The target is pheromone binding protein 3 from Odontomachus.

Target sequence: MKLTLLLFFTLVTYVATMGVEYEGMVESIANFLELTKDEVRPCFNMTGITQEDVMEFAQVKVDDLQTTNANIIASKMGCLMACLGEKKEIMTDARINVDKTKEIIHSMVEKQNIRLSKLPEFDQKVDSCANLVETVTYKCEVALTFVYCLCT

Starting minibinder sequence: SFLALPILFLISFLRDQVKKARDAGNPEEEEILREKLPELIEIAEEAPDDPEAIRYVASDLRRRLREVRRRQ

Predicted starting complex, target first:
Amino acid sequence: MKLTLLLFFTLVTYVATMGVEYEGMVESIANFLELTKDEVRPCFNMTGITQEDVMEFAQVKVDDLQTTNANIIASKMGCLMACLGEKKEIMTDARINVDKTKEIIHSMVEKQNIRLSKLPEFDQKVDSCANLVETVTYKCEVALTFVYCLCT
Amino acid sequence: SFLALPILFLISFLRDQVKKARDAGNPEEEEILREKLPELIEIAEEAPDDPEAIRYVASDLRRRLREVRRRQ
């Protein structure tokens, strides 16, 4: 957990340094996932994530995550991830499409012209993380747990 | 640990920021951002499980961009 949160802290520092606004975040996610802003923005709207939520998440240090309403923000992030996952066909309701997940990651690696040295190990990680959430019934919890598992 | 997904997002994000700096006519920021992309790509390709390497690149990027923006 601390390693993954340390990387989120690093990304949060980047966001704060860049002065990224709500629309800039929507655009960055759209470009990353190869979706349009019109496809991404409804997922932000549906979850109730505000610019203030993004800025608060961006400034939360690893040690502070356990002491506040971090669970509220994590819940919103899980629902955001579920919404985006459905757009990419990674998720249908509470189920992960493992083959589609691997396909999308391989496509991202190819499009960015990166030779990820541990790609086969990542494919195995996708399998194990999908198994981890196999019995979870709430799609927002599935999405949050799946992404967290993939990053640890 | 397995940091490939966060690194891929970060690389994509930096490519977007390079384009924005270029479109805004800000060559100092563009150059700094372009310099950091190969460093992150190398981490993704060679050591995607080294969070301290990523933290160093992020810290250095943040420091240099703040300095440029202070002068503008």
């Amino acid at each position: 957990m601390k390693l993954t949160l340390l990387l989120f802290f690093t990304l949060v520092t980047y966001v704060a340094t860049m002065g990224v606004e709500y629309e800039g975040m929507v655009e960055s996610i759209a470009n990353f996932l190869e979706l349009t802003k019109d496809e991404v923005r409804p997922c932000f709207n549906m979850t109730g994530i505000t610019q203030e939520d993004v800025m608060e998440f961006a400034q939360v240090k690893v040690d502070d995550l356990q002491t506040t309403n971090a669970n509220i923000i994590a819940s919103k992030m899980g629902c955001l991830m579920a919404c985006l996952g459905e757009k990419k066909e990674i998720m249908t309701d509470a189920r992960i499409n493992v083959d589609k997940t691997k396909e999308i990651i391989h496509s991202m690696v190819e499009k960015q012209n990166i030779r990820l040295s541990k790609l086969p190990e990542f494919d195995q990680k996708v399998d194990s993380c999908a198994n981890l959430v196999e019995t979870v019934t709430y799609k927002c919890e599935v999405a949050l747990t799946f992404v967290y598992c993939l990053c640890t | 640990s397995f940091l490939a997904l966060p690194i891929l997002f970060l690389i994509s994000f930096l490519r977007d920021q390079v384009k924005k700096a270029r479109d805004a006519g800000n060559p100092e920021e563009e150059e700094i951002l372009r310099e950091k992309l190969p460093e992150l790509i190398e981490i993704a390709e060679e050591a995607p499980d080294d969070p301290e390497a990523i933290r160093y690149v992020a810290s250095d990027l943040r420091r240099r961009l703040r300095e440029v923006r202070r002068r503008q």

All structures and binding effects described here are computed, not measured.

## Mutant 1: I11V/D16L

With I11V/D16L, the binder is predicted to grip the target about as well as the starting design, which remains the running best. Both mutations lie in helix 1. V11 keeps the isoleucine's contact with target I114 and adds target Q112. L16 gives up the aspartate's hydrogen bond to target N31 and instead lies against target E27, S28 and N31. The added packing may offset the lost bond.

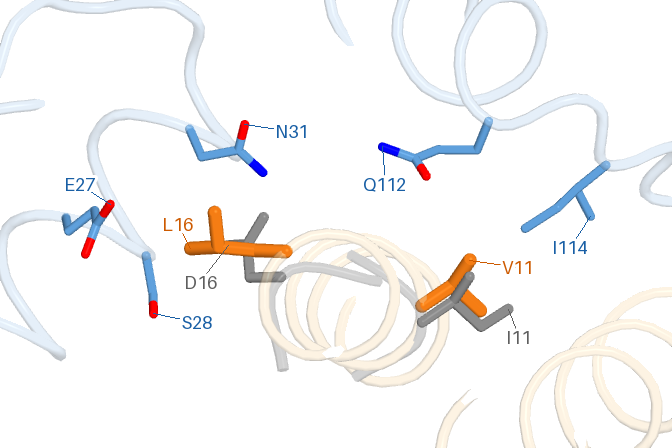
D16L and I11V near target E27, S28, N31, Q112 and I114, with old side chains in gray, new ones in orange and target residues in blue. Only one of the repeated predictions is pictured each time, with dashes for its possible hydrogen bonds; the discussion ignores those that don't recur across predictions.

## Mutant 2: R15A/D16H/R62P

Within the binder, the R15A/D16H/R62P change decreases predicted affinity and is discarded. In helix 1, alanine cannot make the hydrogen bond that R15 donates to the backbone of target Q112, while H16 bonds to target E27 in place of N31. P62 rests against target Y14, but proline lacks a backbone NH and may distort helix 3. Either the lost bonding or helix strain could contribute.

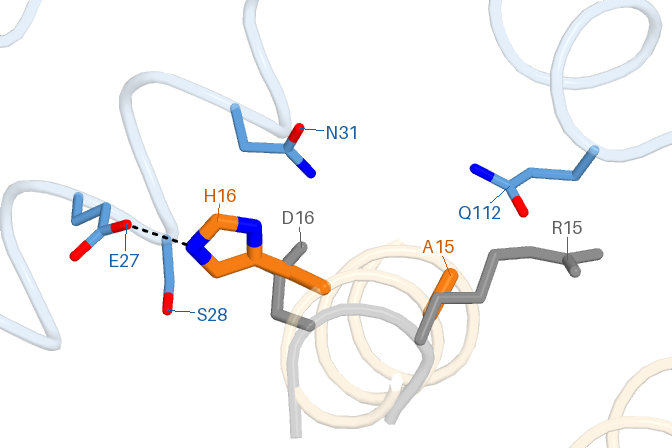
D16H and R15A beside target E27, S28, N31 and Q112.

## Mutant 3: F2N/F9Y

The F2N/F9Y mutant is expected to bind more tightly than the running best, and replaces it. In the N-terminal loop, N2 keeps the phenylalanine's contact with target F122, hydrogen-bonds to the backbone of target K118, and bonds through its own backbone to target K125. In helix 1, Y9 retains ring contact with target F32 and adds a hydrogen bond to target S28. Both mutations add polar interactions, and their contributions cannot be separated.

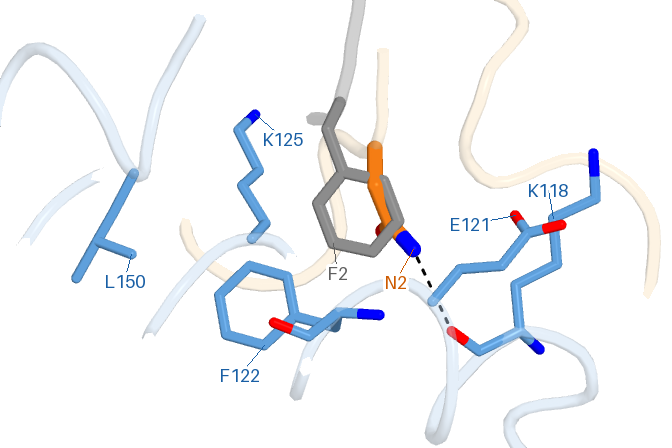
F2N among target K118, E121, F122, K125 and L150.

## Mutant 4: L3V/A4F/L61R

Under L3V/A4F/L61R, interaction with the target is predicted to be strongly disfavoured, so the mutations are dropped. Loop residue V3 settles against target L7, and R61 in helix 3 only grazes target Y14. In helix 1, F4 keeps target F122 but exchanges target L116 for V109. Binder L8 loses that same valine, and binder L5 loses target F32, suggesting that the large ring crowds its neighbours.

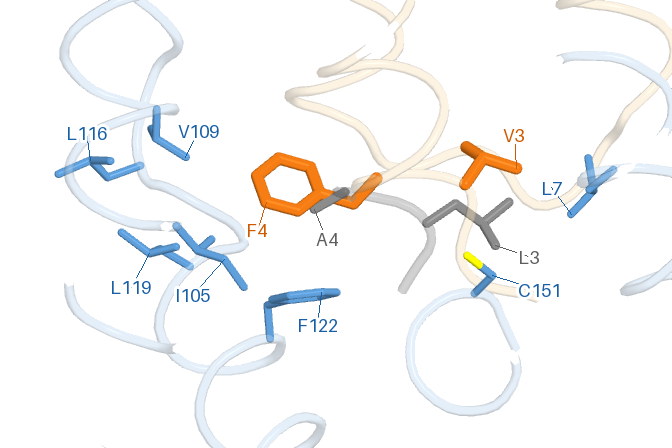
A4F and L3V with target L7, V109, L116 and F122.

## Mutant 5: A4I/I11L

With A4I/I11L, the binder is modelled to grip the target better, and it becomes the running best. Both sites are in helix 1. I4 meets target L116 and F122, as alanine does, but offers them more hydrocarbon surface. L11 contacts target Q112 instead of I114. The binder repositions, bringing its S1, P6 and L8 against target T152, F8 and M108, respectively, while its R15 loses the bond to the target backbone. Fuller nonpolar packing plausibly explains the pair's gain.

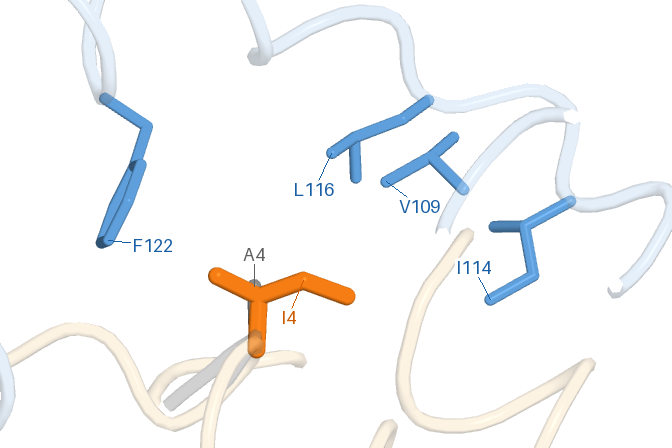
A4I beside target V109, I114, L116 and F122.

## Mutant 6: P6L/Y9F/R62P

The P6L/Y9F/R62P change lowers the binder's computed affinity and is not kept. In helix 1, L6 trades target F8 for target L7 and L11, while F9 keeps target F32 but cannot hydrogen-bond to target S28. In helix 3, P62 adds target T17 and M18 to the arginine's contact with target Y14. Proline at this helical site again accompanies a loss, although the helix 1 mutations may also matter.

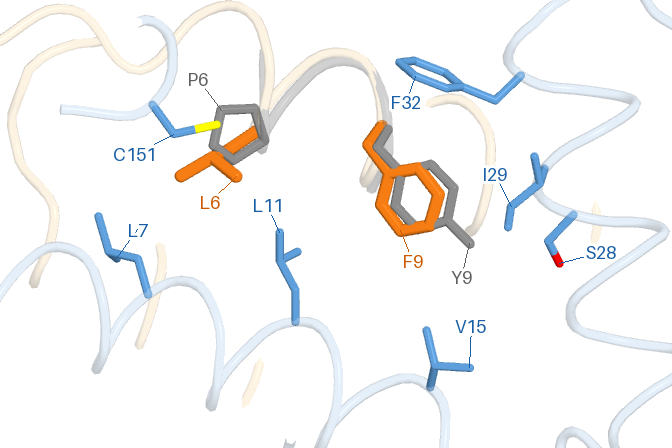
Y9F and P6L with target L7, L11, V15, S28, F32 and C151.

## Mutant 7: L10A/S12Q/I54F

The L10A/S12Q/I54F mutant should, by prediction, bind more tightly than the running best, and all three mutations carry forward. In helix 1, S12 only touches target F32, whereas the longer Q12 also reaches target N31 and hydrogen-bonds to target K111 and Q112. Neither A10 nor F54, in helix 3, makes lasting contact, and their predecessors merely brush target L11. Binder N2 also gains a backbone hydrogen bond with target C151. The glutamine is the most visible change, but it is not tested alone.

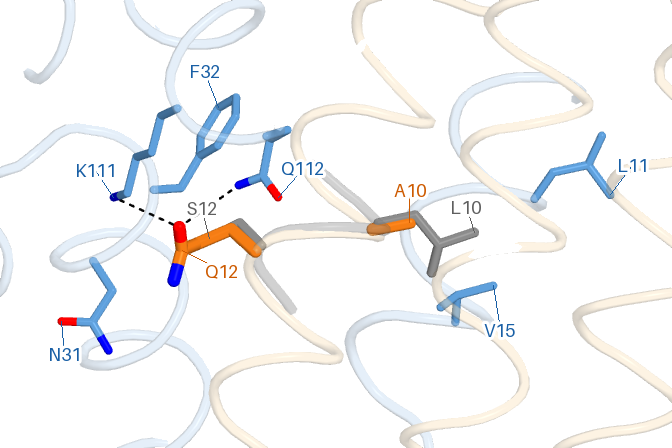
S12Q and L10A near target L11, N31, F32, K111 and Q112.

## Mutant 8: Y9Q/E45W/R62V

Under Y9Q/E45W/R62V, predicted binding is heavily disfavoured, and the running best stands. The binder cannot be placed reliably, so only the old contacts are informative. Its Y9 fits against target V12, S28 and F32, and its R62 against target Y14. Its E45, in helix 2, lies along target I114 and R115 and accepts a hydrogen bond from the latter's backbone. Losing the tyrosine ring, or replacing that acceptor with bulky tryptophan, could each be costly.

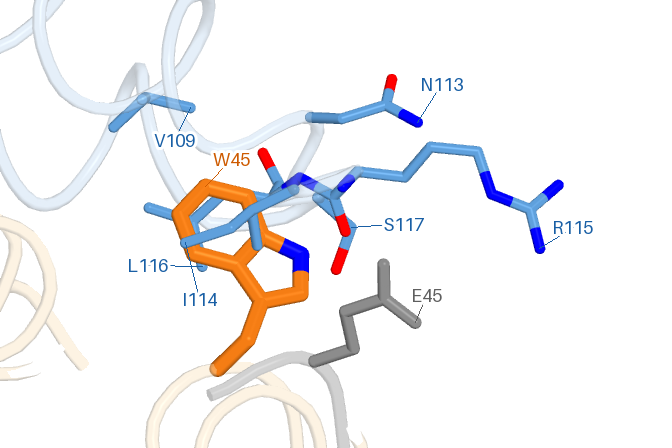
E45W, overlaid on the earlier design's pose, near target I114, R115, L116 and S117.

## Mutant 9: F13I/R62L

With F13I/R62L, the binder is predicted to hold the target less well, and neither mutation is retained. The binder sits differently: position 13 in helix 1 moves from target V15 to Y14 and T17, and position 62 in helix 3 from target Y14 to A16. The shorter side chains may fit this target helix less well, but contacts are gained elsewhere and the cause is unclear.

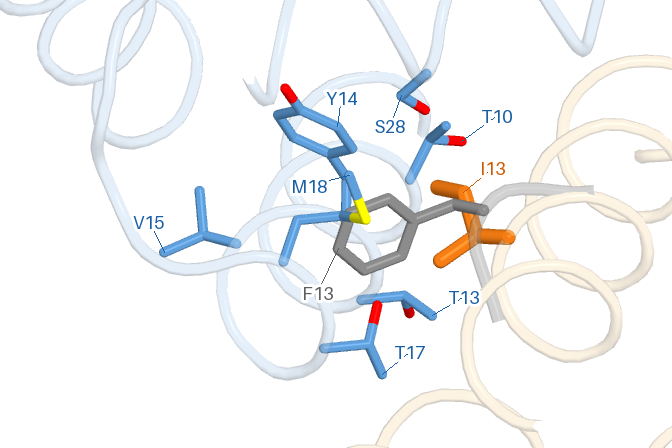
F13I beside target Y14, V15, T17 and M18.

## Mutant 10: K20H/R69N

Within the binder, K20H/R69N reduces expected affinity and is set aside. K20 in helix 1 forms a salt bridge with target E27, whereas the shorter, mostly neutral histidine finds no stable partner. Position 69 in helix 3 stays peripheral, skimming target G19 before and M18 after. The lost charge pair is the likelier cause.

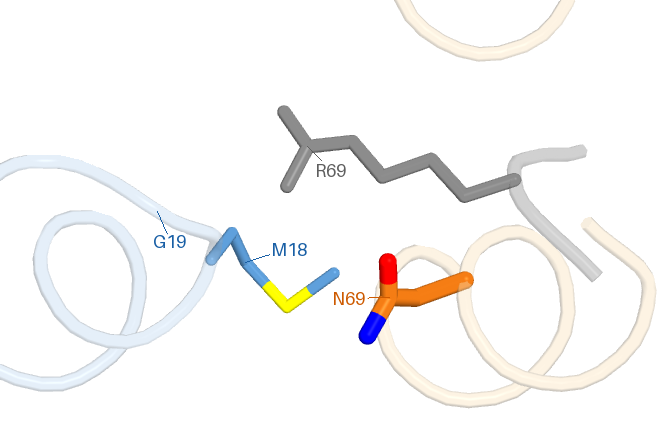
R69N near target M18 and G19.

## Mutant 11: L8Y/F54L

The L8Y/F54L mutant is expected to bind far less tightly than the running best and is rejected. No dependable model of its complex emerges. In the running best, L8 in helix 1 nestles against target M108 and V109, while F54 in helix 3 has no consistent target contact. Tyrosine is probably too large or polar for the leucine's site, although an effect of F54L on the fold is not excluded.

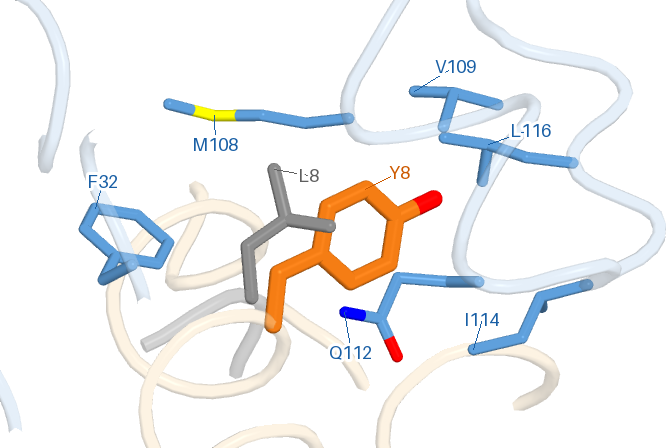
L8Y among target F32, M108, V109, Q112, I114 and L116.

## Mutant 12: Y9F/Q12S

Under Y9F/Q12S, the modelled interaction is essentially unaffected, and the running best is unchanged. Both helix 1 positions revert to their starting residues, removing hydrogen bonds to target S28, K111 and Q112. Both still touch target F32, and F9 keeps target V12 and adds target F8. Binder I41 also gains target I114. Nonpolar contact may compensate, or the bonds may offer little advantage over bonds to water.

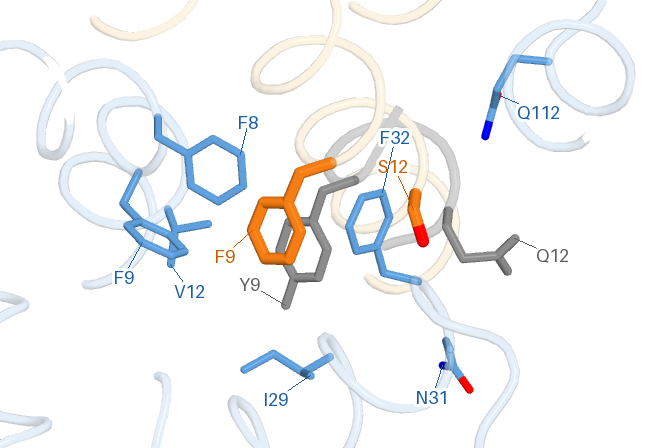
Y9F and Q12S with target F8, V12, N31, F32 and Q112.

## Mutant 13: L11V/I41P

With L11V/I41P, the binder's predicted grip weakens, and the pair is dropped. In helix 1, the smaller V11 keeps target Q112 but loses target I114, which P41 in helix 2 now touches. As the binder moves, its hydrogen bonds to target Q112 rearrange and its E45 parts from target I114. Valine at 11 is tolerated in mutant 1, albeit in another background, so the helical proline is the stronger suspect.

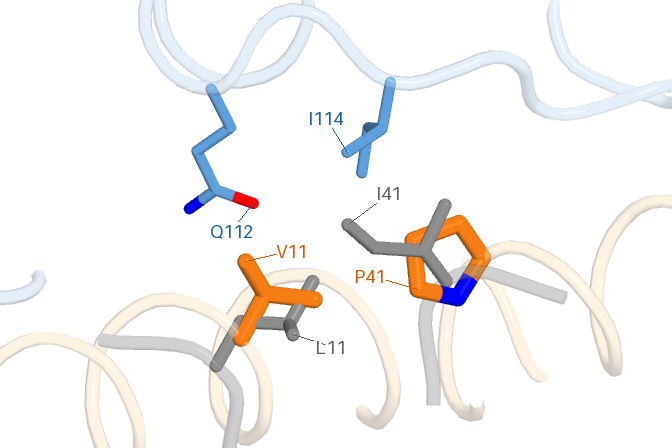
L11V and I41P beside target Q112 and I114.

## Mutant 14: L11W/I41N

The L11W/I41N change decreases the binder's computed affinity and is not carried forward. W11 retains target Q112, while contact with target I114 passes to N41. Binder Q12 loses its hydrogen bond to target K111, and binder R15 its bond to target Q112. The bulky indole may disturb these neighbours, and polar asparagine seems a poorer partner than leucine for the target's isoleucine.

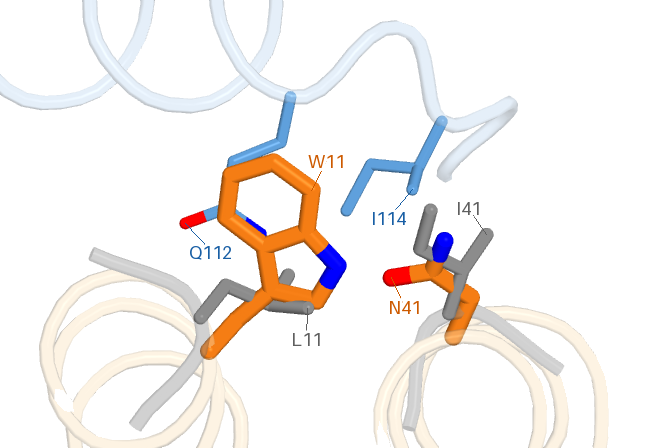
L11W and I41N beside target Q112 and I114.

## Mutant 15: L3I/Y9F/S59T

The L3I/Y9F/S59T mutant is predicted to bind less tightly than the running best, which stays. Loop residue I3 gains target L7, and T59 in helix 3, like serine, hardly reaches target Y14. F9 keeps target F32 and adds I29, but loses target V12 and the bond to S28. Because mutant 12 tolerates Y9F, the missing hydroxyl alone is an insufficient explanation; the ring's different placement may contribute.

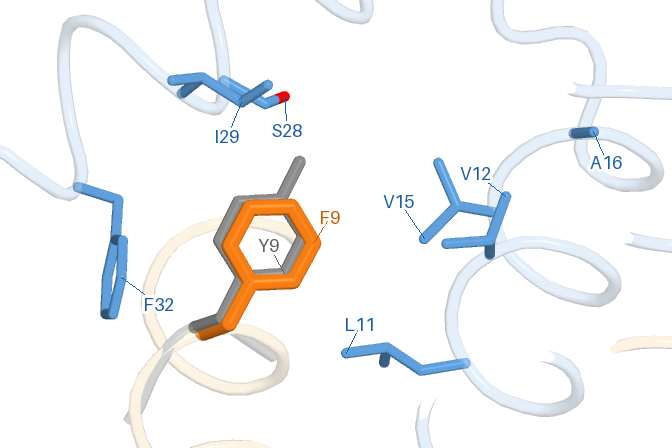
Y9F among target V12, S28, I29 and F32.

## Mutant 16: A58G/R62Q

Under A58G/R62Q, binding is expected to be about the same, so the running best is retained. Both helix 3 positions loosen their contact with target Y14: G58 scarcely meets it, and Q62 turns to target T17. Their packing against the tyrosine therefore appears to contribute little, or to be easily replaced.

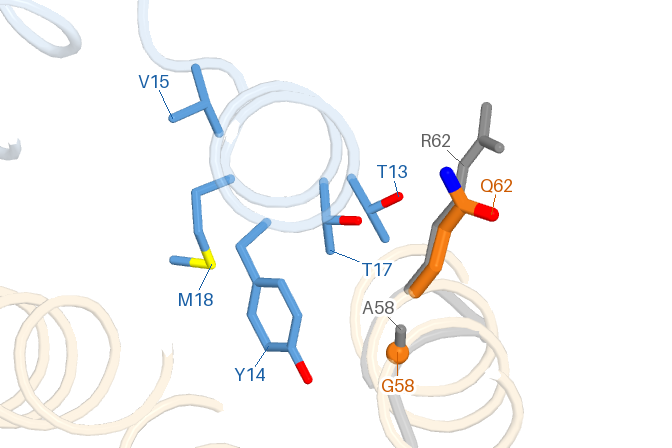
R62Q and A58G near target T13, Y14, V15, T17 and M18.

## Mutant 17: I4L/F54I/R62I

With I4L/F54I/R62I, the binder is modelled to grip about equally well and does not displace the running best. L4 keeps target L116 and F122 and adds V109. In helix 3, position 54 still lacks a regular partner, and I62 preserves contact with target Y14. The binder shifts, and the backbone of its N2 bonds to target K125 instead of C151. The tie suggests that either aliphatic isomer suits position 4.

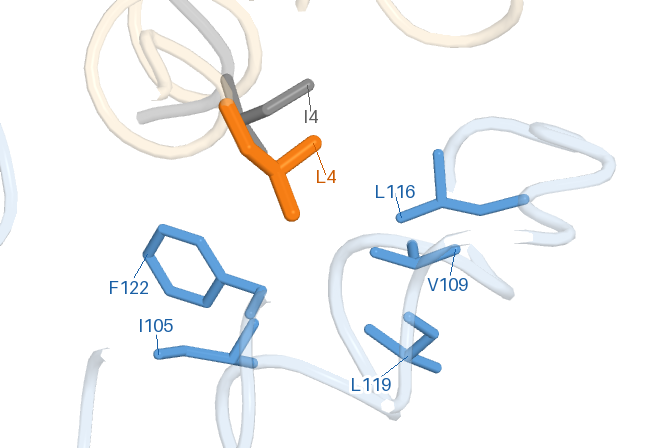
I4L among target I105, V109, L116, L119 and F122.

## The overall best design

Mutant 7 is the overall best. It carries F2N/A4I/F9Y/L10A/I11L/S12Q/I54F, has a confidently modelled interface, and is predicted to bind far better than the starting design.

Final sequence: SNLILPILYALQFLRDQVKKARDAGNPEEEEILREKLPELIEIAEEAPDDPEAFRYVASDLRRRLREVRRRQ

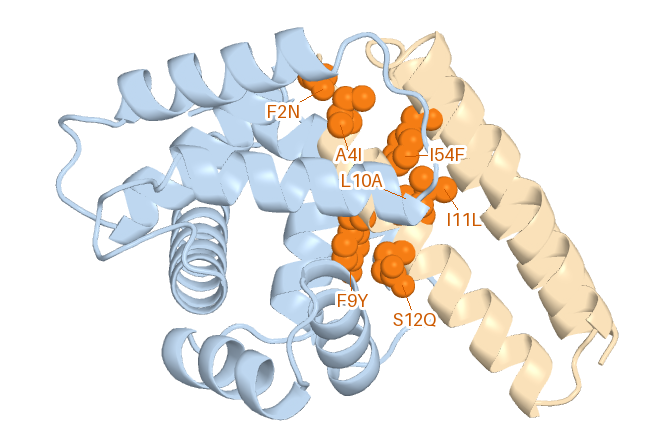
The final complex, with the target in pale blue, the binder in pale orange and side chains that differ from the start as orange spheres.

## What the target wants from a binder

The predictions favour an interface carried by the nonpolar face of binder helix 1, although every mutant combines mutations and single-site preferences are inferred. Position 4 suits isoleucine or leucine against target L116 and F122. Leucines fit at position 5 against target I105, L150 and C151, at 8 against target M108 and V109, and at 11 against target Q112 and I114. Aromatic rings are favoured at 9, beside target F32, and at 13, beside target V15.

Around this core, the favoured design pairs binder K20 with target E27, binder E45 with the backbone of target R115, and binder N2 with target C151. Hydrogen bonds from binder Y9, Q12 and D16 appear replaceable in some combinations, and helix 3 positions 54, 58 and 62 accept some variation.

The predictions argue against large aromatics at binder positions 4, 8, 11 and 45, glutamine at 9, loss of the positive charge at 20, asparagine at 41, and proline at helical positions 41 and 62.